# Side-chain substitutions in an antibody against a DUF2489 domain

A surface that mixes acidic and hydrophobic groups poses a chemical problem: a binder must cover the nonpolar side chains without leaving nearby charges and backbone groups short of partners. The largely helical site studied here, on a DUF2489 domain-containing protein from Burkholderiales, was such a surface, and the binder was an antibody Fv. All structures and effects on binding were computed, and none was measured.

Target sequence: MKKHTTHWEYVRSVRQQVVSTAQAMLDGRLSFLIGSRQLAGLRHETDITDDDADFLIFVAIDSETDAFPLGSVREHWDQRALAKLEPKIKEAEFWASTVGADACRSLIARFAE

Starting Fv: VH: QVQLQQSRAELARPGASVKMSCKASGYTFASNAIQWVKQRPGQALEWIGYINLDSGSTKNNQKFKDKATLTADKSSSTAYMQLSSLTSDDSAVYYCARGRRLFAYWGQGTTLTVSS VL: DIVLTQSPAILSVTPGDSVSLSCRASQSIHNFLHWYQQRSHESPRLLITYATILQSGIPSRFSGNGSGTDFTLNINSVETEDFGMYFCQQGNENSSTFGGGTKLEIK

Here is the predicted structure of the unmutated complex.
Amino acid sequence: MKKHTTHWEYVRSVRQQVVSTAQAMLDGRLSFLIGSRQLAGLRHETDITDDDADFLIFVAIDSETDAFPLGSVREHWDQRALAKLEPKIKEAEFWASTVGADACRSLIARFAE
Amino acid sequence: QVQLQQSRAELARPGASVKMSCKASGYTFASNAIQWVKQRPGQALEWIGYINLDSGSTKNNQKFKDKATLTADKSSSTAYMQLSSLTSDDSAVYYCARGRRLFAYWGQGTTLTVSS
Amino acid sequence: DIVLTQSPAILSVTPGDSVSLSCRASQSIHNFLHWYQQRSHESPRLLITYATILQSGIPSRFSGNGSGTDFTLNINSVETEDFGMYFCQQGNENSSTFGGGTKLEIK
Repeated sequence: MKKHTTHWEYVRSVRQQVVSTAQAMLDGRLSFLIGSRQLAGLRHETDITDDDADFLIFVAIDSETDAFPLGSVREHWDQRALAKLEPKIKEAEFWASTVGADACRSLIARFAE
Repeated sequence: QVQLQQSRAELARPGASVKMSCKASGYTFASNAIQWVKQRPGQALEWIGYINLDSGSTKNNQKFKDKATLTADKSSSTAYMQLSSLTSDDSAVYYCARGRRLFAYWGQGTTLTVSS
Repeated sequence: DIVLTQSPAILSVTPGDSVSLSCRASQSIHNFLHWYQQRSHESPRLLITYATILQSGIPSRFSGNGSGTDFTLNINSVETEDFGMYFCQQGNENSSTFGGGTKLEIK
């Protein structure tokens, strides 16, 4: 039973998580808004520069949409308020998919192994 | 349907201070960030800084570090900008805008006139 | 600091002409460039994000291209409501920068 992961084994596992997340976003299995938030959160764990252009796209998407309730936090929102947001969230999903698709493909190609 | 409502035009004397406001309304805003932009008549847009309405964190253009102070009232979704030690160079229209790395939606602007 | 240089400063055209407005960055900004329109006595309006993505409600006669340091806003068949100022902008974690603007005016 393994209690420790080497630094590189950890980095590789996070890079594989990035690939699976990006592929799920491209396949329509994961929201681009949720996926961008996840990718932005993982970027420091992949042993790359802070100014990586592909990850910066997802940081930007997240920062432009960070007021939207996503995932389980939606259960705690007033449902009438949430219904008024849904058209804007859908518009942002389309925008995010357009902005971020090439960066998803690039990260998959860069981290595939 | 105004999403960002800015305070009225201001007339001030040199050396004074003014505080202008930008009230965010509705549930259609995507970003928590409110930006501030200066535009003198016939001139380009000049970034002042932003404030996050949720956390209160700010970033300022270094040029405006000692000129502009950004604050917010989270309960009213209102951002404020105070301009201090006014000079005629501060006469401009000041916009607030919604967005973090871009300016997705703009307020109507507040005109400041500083006259001696 | 990133500098955005717009050219020309003034572009005089007749309605129906097609035009291109230039924005050049002092260093690569990838595709992190956005375009705004400002009509006389109005607030700016976002036209294009990430160099090429036309925003909702913006007429299809507007388009953008470029990456790295050279960017172009195109207006096919200029209409009378298109006259005004056009600004490019970039934003990163620490700052935002606007270009000096191009005034599109009637010839």

Residues were numbered sequentially along each chain, rather than by an antibody scheme. Each mutant was made from, and compared with, the best design so far, initially the starting Fv.

## Light-chain F32->H

Light-chain F32, in CDR-L1, rested on target L56 and I57. With histidine in its place, the modelled interaction became far weaker. No reliable binding arrangement emerged, perhaps because a polar ring suited these aliphatic side chains poorly.

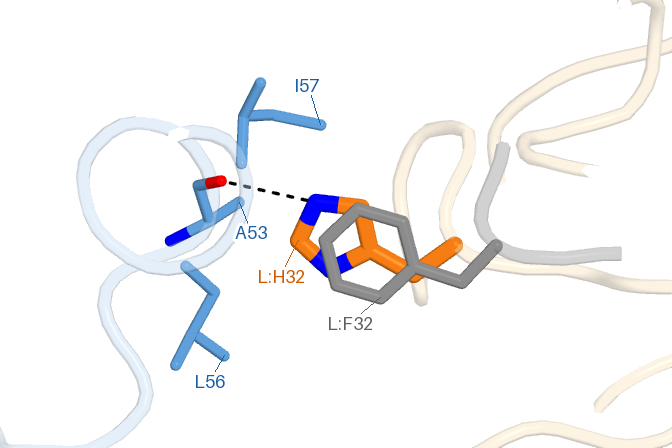
Light-chain F32->H, with the old side chain in gray, the new one in orange, and target A53, L56 and I57 in blue. These views use one predicted model apiece and draw its polar contacts as dashes; the text goes by what most predictions agree on, which may be fewer bonds.

## Light-chain F32->L

Leucine offered a nonpolar replacement for the same contacts with target L56 and I57. By the model, this mutant was much less likely to bind. It too lacked a dependable pose, suggesting that phenylalanine's size and flat shape mattered alongside its hydrophobicity.

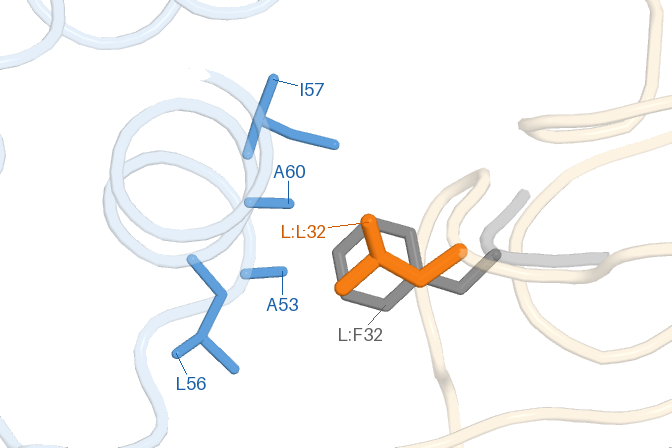
Light-chain F32->L beside target A53, L56, I57 and A60.

## Heavy-chain N52->D

Heavy-chain N52, in CDR-H2, only grazed target D66. Substituting aspartate greatly weakened the modelled interaction. The new carboxylate lay close to that of D66, and repulsion probably outweighed a salt bridge gained between heavy-chain R100 and D66. Light-chain S56 also lost its hydrogen bond to target E91.

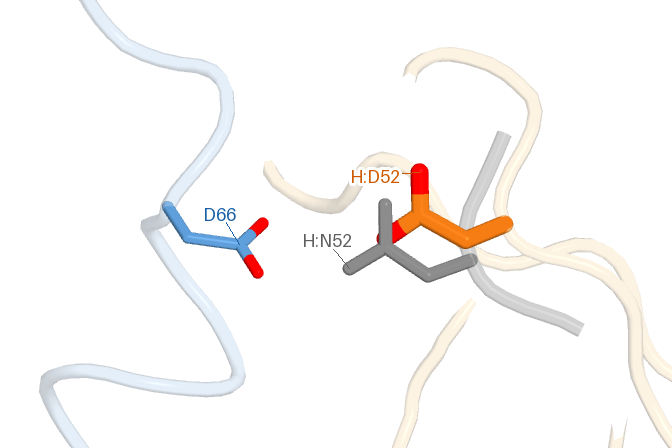
Heavy-chain N52->D beside target D66.

## Heavy-chain R100->Y

In CDR-H3, heavy-chain R100 lay against target S63 and hydrogen-bonded through its backbone to target E64. The tyrosine mutant was far less likely to bind, by the model. Y100 kept both contacts and added a hydrogen bond to target D66, although heavy-chain T28 left target K88. These contacts hardly explained the drop, which may have reflected the removal of positive charge beside an acidic patch.

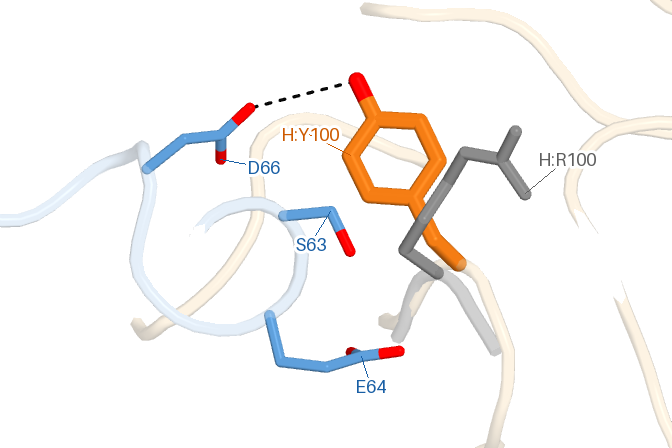
Heavy-chain R100->Y with target S63, E64 and D66.

## Light-chain T49->V/Y50->I

Light-chain T49, a framework residue, hydrogen-bonded to target W95, while light-chain Y50 in CDR-L2 covered target I57, W95 and V99. Replacing both left the modelled interaction essentially unchanged, and the pair was not kept. V49 only brushed W95 and V99, I50 retained just I57, and the light-chain S56 bond to target E91 disappeared. New contacts may have compensated: heavy-chain L102 reached W95, and light-chain H30 bonded to the backbone of target D51.

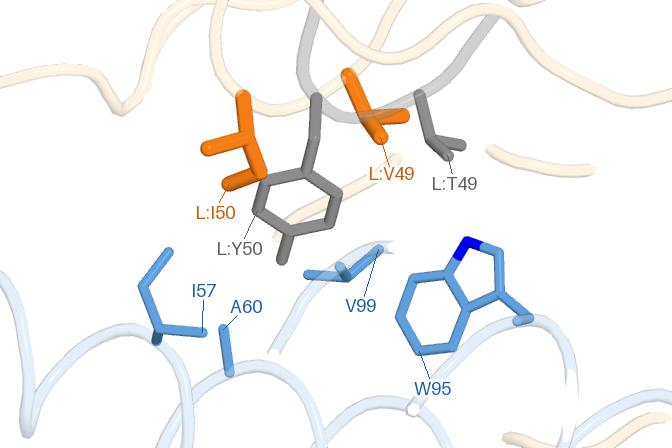
Light-chain T49->V/Y50->I among target I57, A60, W95 and V99.

## Heavy-chain S31->Y

Heavy-chain S31, in CDR-H1, hydrogen-bonded to the backbone of target S63 and sat against target E64, with which it shared a main-chain hydrogen bond. Tyrosine made binding much less likely, by the model. The complex could not be placed with confidence, plausibly because the ring did not fit where serine had approached the target backbone so closely.

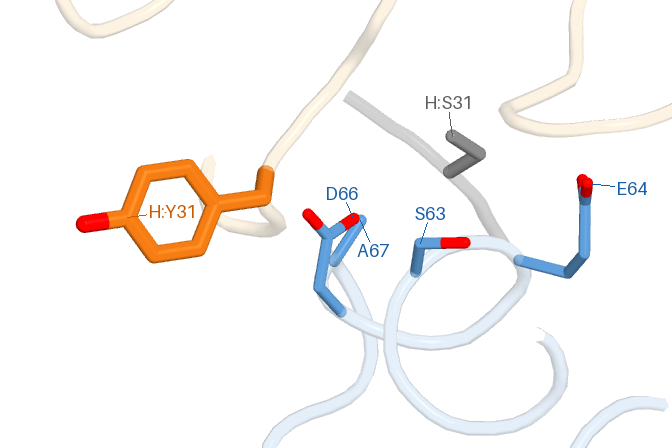
Heavy-chain S31->Y, overlaid on the earlier design's pose, with target S63, E64, D66 and A67.

## Heavy-chain A30->T/R101->W

Heavy-chain A30 made main-chain hydrogen bonds with target D66 and A67 and touched F68 in the same loop. Heavy-chain R101, in CDR-H3, contacted target A60, hydrogen-bonded to S63 and bonded through its backbone to E64. Together, the substitutions weakened the modelled interaction.

W101 spread over target L56, V59 and A60, and light-chain E93 gained a salt bridge with target R43. However, T30 gave up the loop contacts and scarcely reached E64, while heavy-chain N32 lost its hold on D66. A branched residue at position 30 may have disturbed the backbone pairing, though this mutant could not separate the two effects.

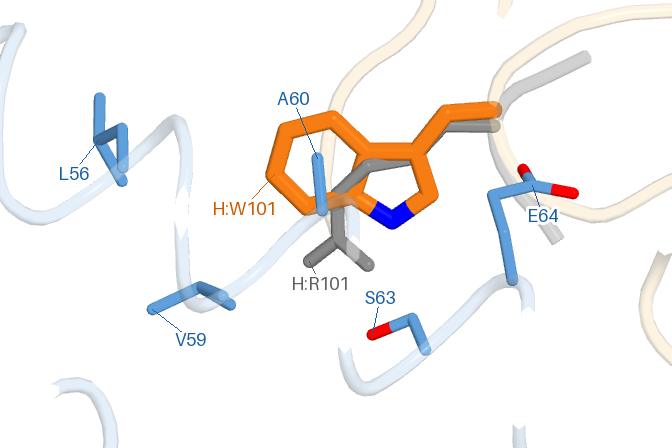
Heavy-chain R101->W in the double mutant, with target L56, V59, A60, S63 and E64.

## Light-chain T49->L

Light-chain T49, the hydrogen-bond partner of target W95, was next replaced alone. The modelled interaction was far weaker with leucine. L49 lay against W95, light-chain Y50 shifted from W95 toward target A60, and light-chain S56 lost target E91. Because the V49/I50 mutant had tolerated losing the same hydrogen bonds, crowding by the longer leucine seemed the likelier cause.

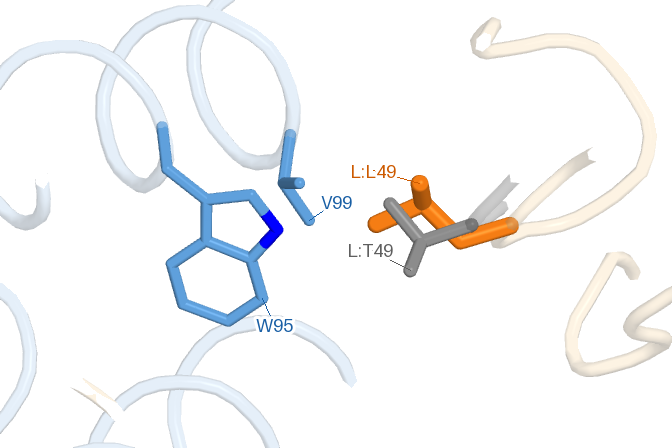
Light-chain T49->L next to target W95 and V99.

## Heavy-chain N32->I

Heavy-chain N32, in CDR-H1, nestled against target D66 and A67, and its backbone hydrogen-bonded to D66. By the model, isoleucine sharply reduced the likelihood of binding. No convincing pose was found; a branched, nonpolar side chain was presumably ill suited to this tight, polar contact.

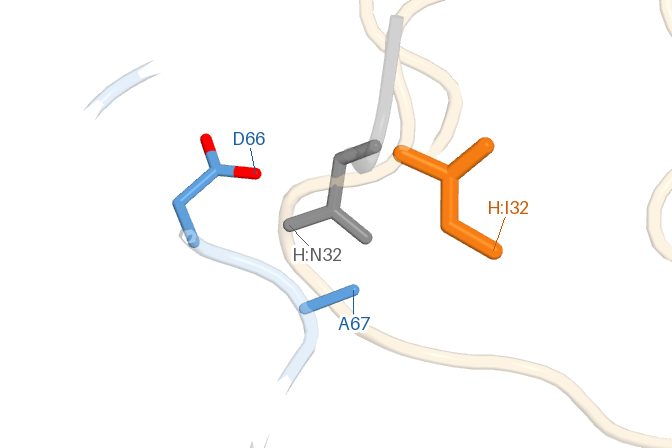
Heavy-chain N32->I, overlaid on the earlier design's pose, with target D66 and A67.

## Heavy-chain R101->W/light-chain I53->T

Heavy-chain R101, which contacted target A60, S63 and E64, was changed together with light-chain I53, a CDR-L2 residue lying on target T98 and V99. The modelled interaction grew stronger, and this mutant became the best design so far.

W101 again covered target L56, V59 and A60, giving up the bond to S63 but keeping the backbone bond to E64. T53 preserved the isoleucine's contacts. The salt bridge from light-chain E93 to target R43 reappeared, while heavy-chain T28 left target K88. Broader nonpolar coverage by the indole was a plausible contributor, but neither substitution was tested alone.

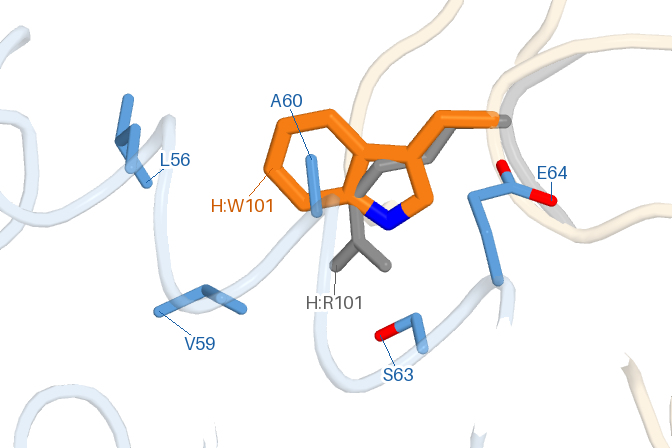
Heavy-chain R101->W, from the mutant also carrying light-chain I53->T, with target L56, V59, A60, S63 and E64.

## Heavy-chain Y27->R

Heavy-chain Y27, in CDR-H1, had originally touched target A81 and L85 but had no persistent contact in the best design so far. The arginine mutant was more likely to bind, by the model, and was carried forward. R27 made no stable contact either, and heavy-chain N32 lost a hydrogen bond to target D66, so the contacts did not explain the gain. Long-range attraction to the acidic target was one possibility.

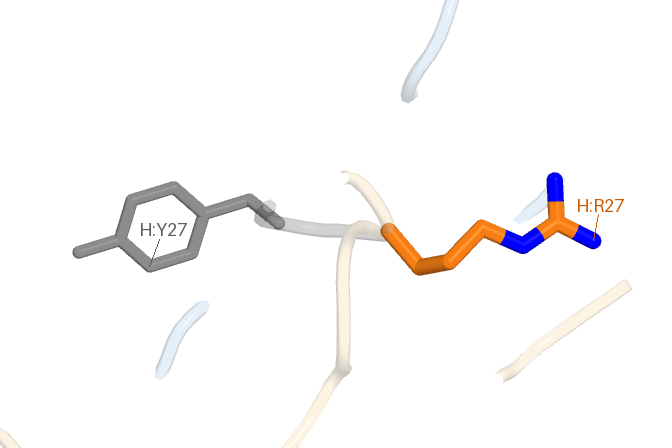
Heavy-chain Y27->R, with the previous binder overlaid on the new pose and no target residue near enough to draw.

## Light-chain T53->G

Light-chain T53 rested on target T98 and V99. Removing its side chain gave a weaker modelled interaction. Glycine made no lasting contact, suggesting that the position needed some bulk against this helix, as both threonine and isoleucine had supplied.

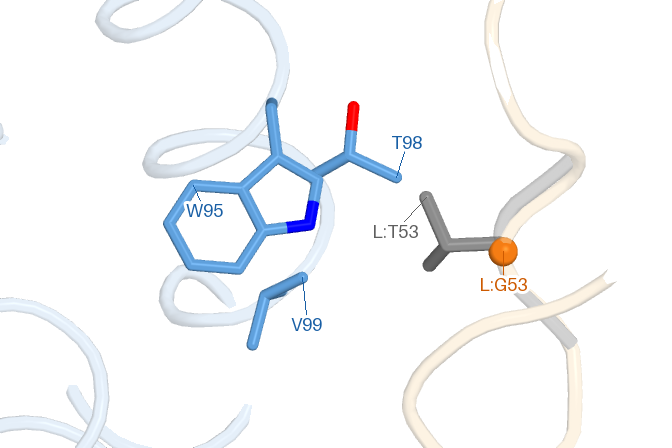
Light-chain T53->G near target W95, T98 and V99.

## Heavy-chain W101->I

Heavy-chain W101 spanned target L56, V59 and A60, with its backbone bonded to E64. Binding became less likely with isoleucine, by the model. I101 kept A60 and the backbone bond but no longer reached L56 or V59, and the salt bridge to target R43 vanished, although heavy-chain L102 gained target W95. Tryptophan's reach, beyond hydrophobicity alone, therefore appeared to matter.

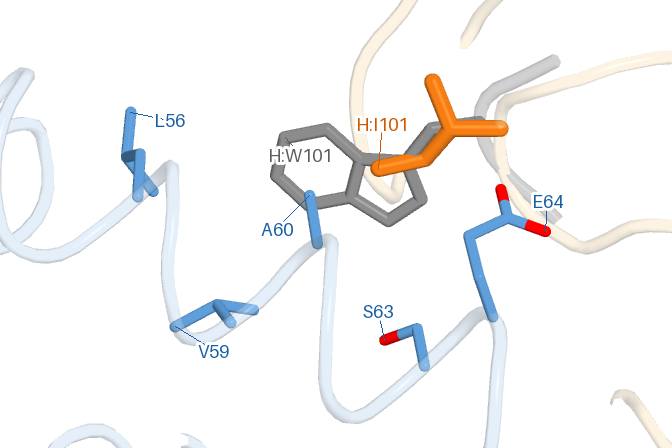
Heavy-chain W101->I with target L56, V59, A60, S63 and E64.

## Heavy-chain S31->W

Heavy-chain S31 still hydrogen-bonded to the backbone at target S63 and E64. Tryptophan here left the modelled interaction much weaker. As with tyrosine, no trustworthy pose resulted, reinforcing the inference that the position had no room for a large ring.

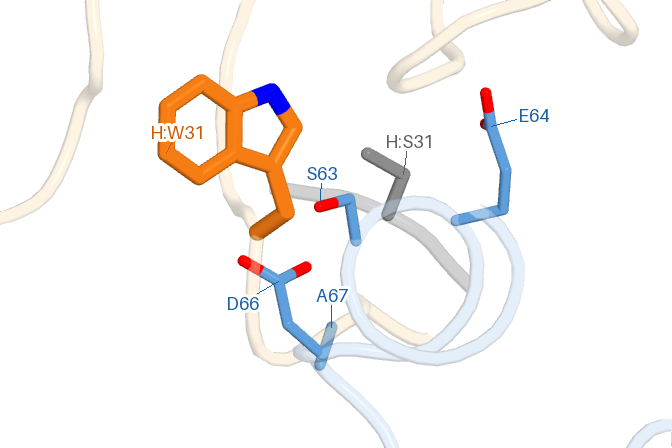
Heavy-chain S31->W, overlaid on the earlier design's pose, with target S63, E64, D66 and A67.

## Light-chain Y50->F

Light-chain Y50 lay across target I57, W95 and V99. Removing its hydroxyl strengthened the modelled interaction, and the substitution was kept. F50 held those contacts and added target A60, while heavy-chain T28 regained target K88. A wholly nonpolar ring probably settled more easily into this hydrophobic patch.

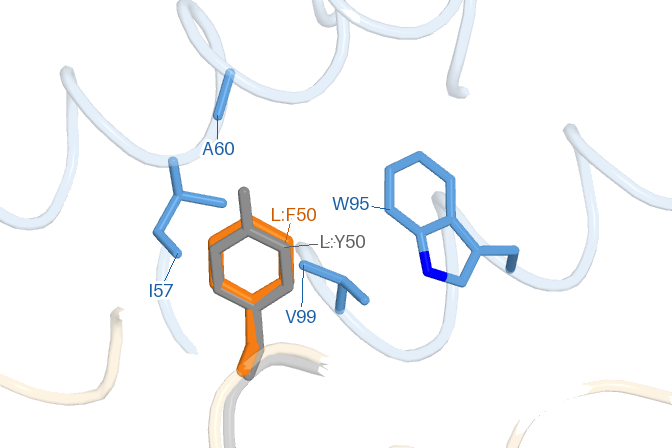
Light-chain Y50->F among target I57, A60, W95 and V99.

## The resulting design

The best design overall combined heavy-chain Y27->R/R101->W with light-chain Y50->F/I53->T. By the model, it was far more likely to bind than the starting Fv, and its interface was predicted with confidence.

Final Fv: VH: QVQLQQSRAELARPGASVKMSCKASGRTFASNAIQWVKQRPGQALEWIGYINLDSGSTKNNQKFKDKATLTADKSSSTAYMQLSSLTSDDSAVYYCARGRWLFAYWGQGTTLTVSS VL: DIVLTQSPAILSVTPGDSVSLSCRASQSIHNFLHWYQQRSHESPRLLITFATTLQSGIPSRFSGNGSGTDFTLNINSVETEDFGMYFCQQGNENSSTFGGGTKLEIK

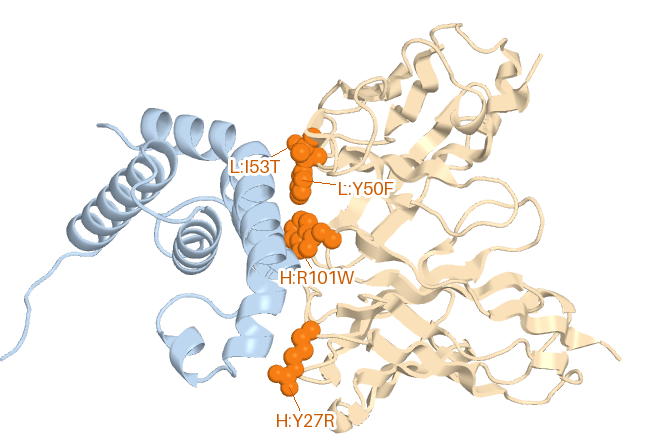
The whole final complex, with the target in pale blue, the binder in pale orange and the side chains that differ from the start as orange spheres.

## What the target asked of a binder

Over the hydrophobic helical surface, the predictions favored broad aromatic side chains: light-chain F32 on target L56 and I57, light-chain F50 on I57, A60, W95 and V99, and heavy-chain W101 on L56 and A60. They also favored a compact residue at light-chain 49 beside target W95, and a side chain such as threonine at light-chain 53 against T98 and V99.

Along target S63 to F68, the predictions favored close hydrogen bonding, largely through the backbone, by the small heavy-chain residues A30, S31 and N32, supported by heavy-chain 100 to 102 at E64. Arginine was preferred to tyrosine at heavy-chain 100 and, for less clear reasons, at heavy-chain 27. The changes to avoid, by the model, were bulky or branched residues at heavy-chain 31 and 32, negative charge near target D66, leucine at light-chain 49, and smaller side chains at light-chain 32 or heavy-chain 101.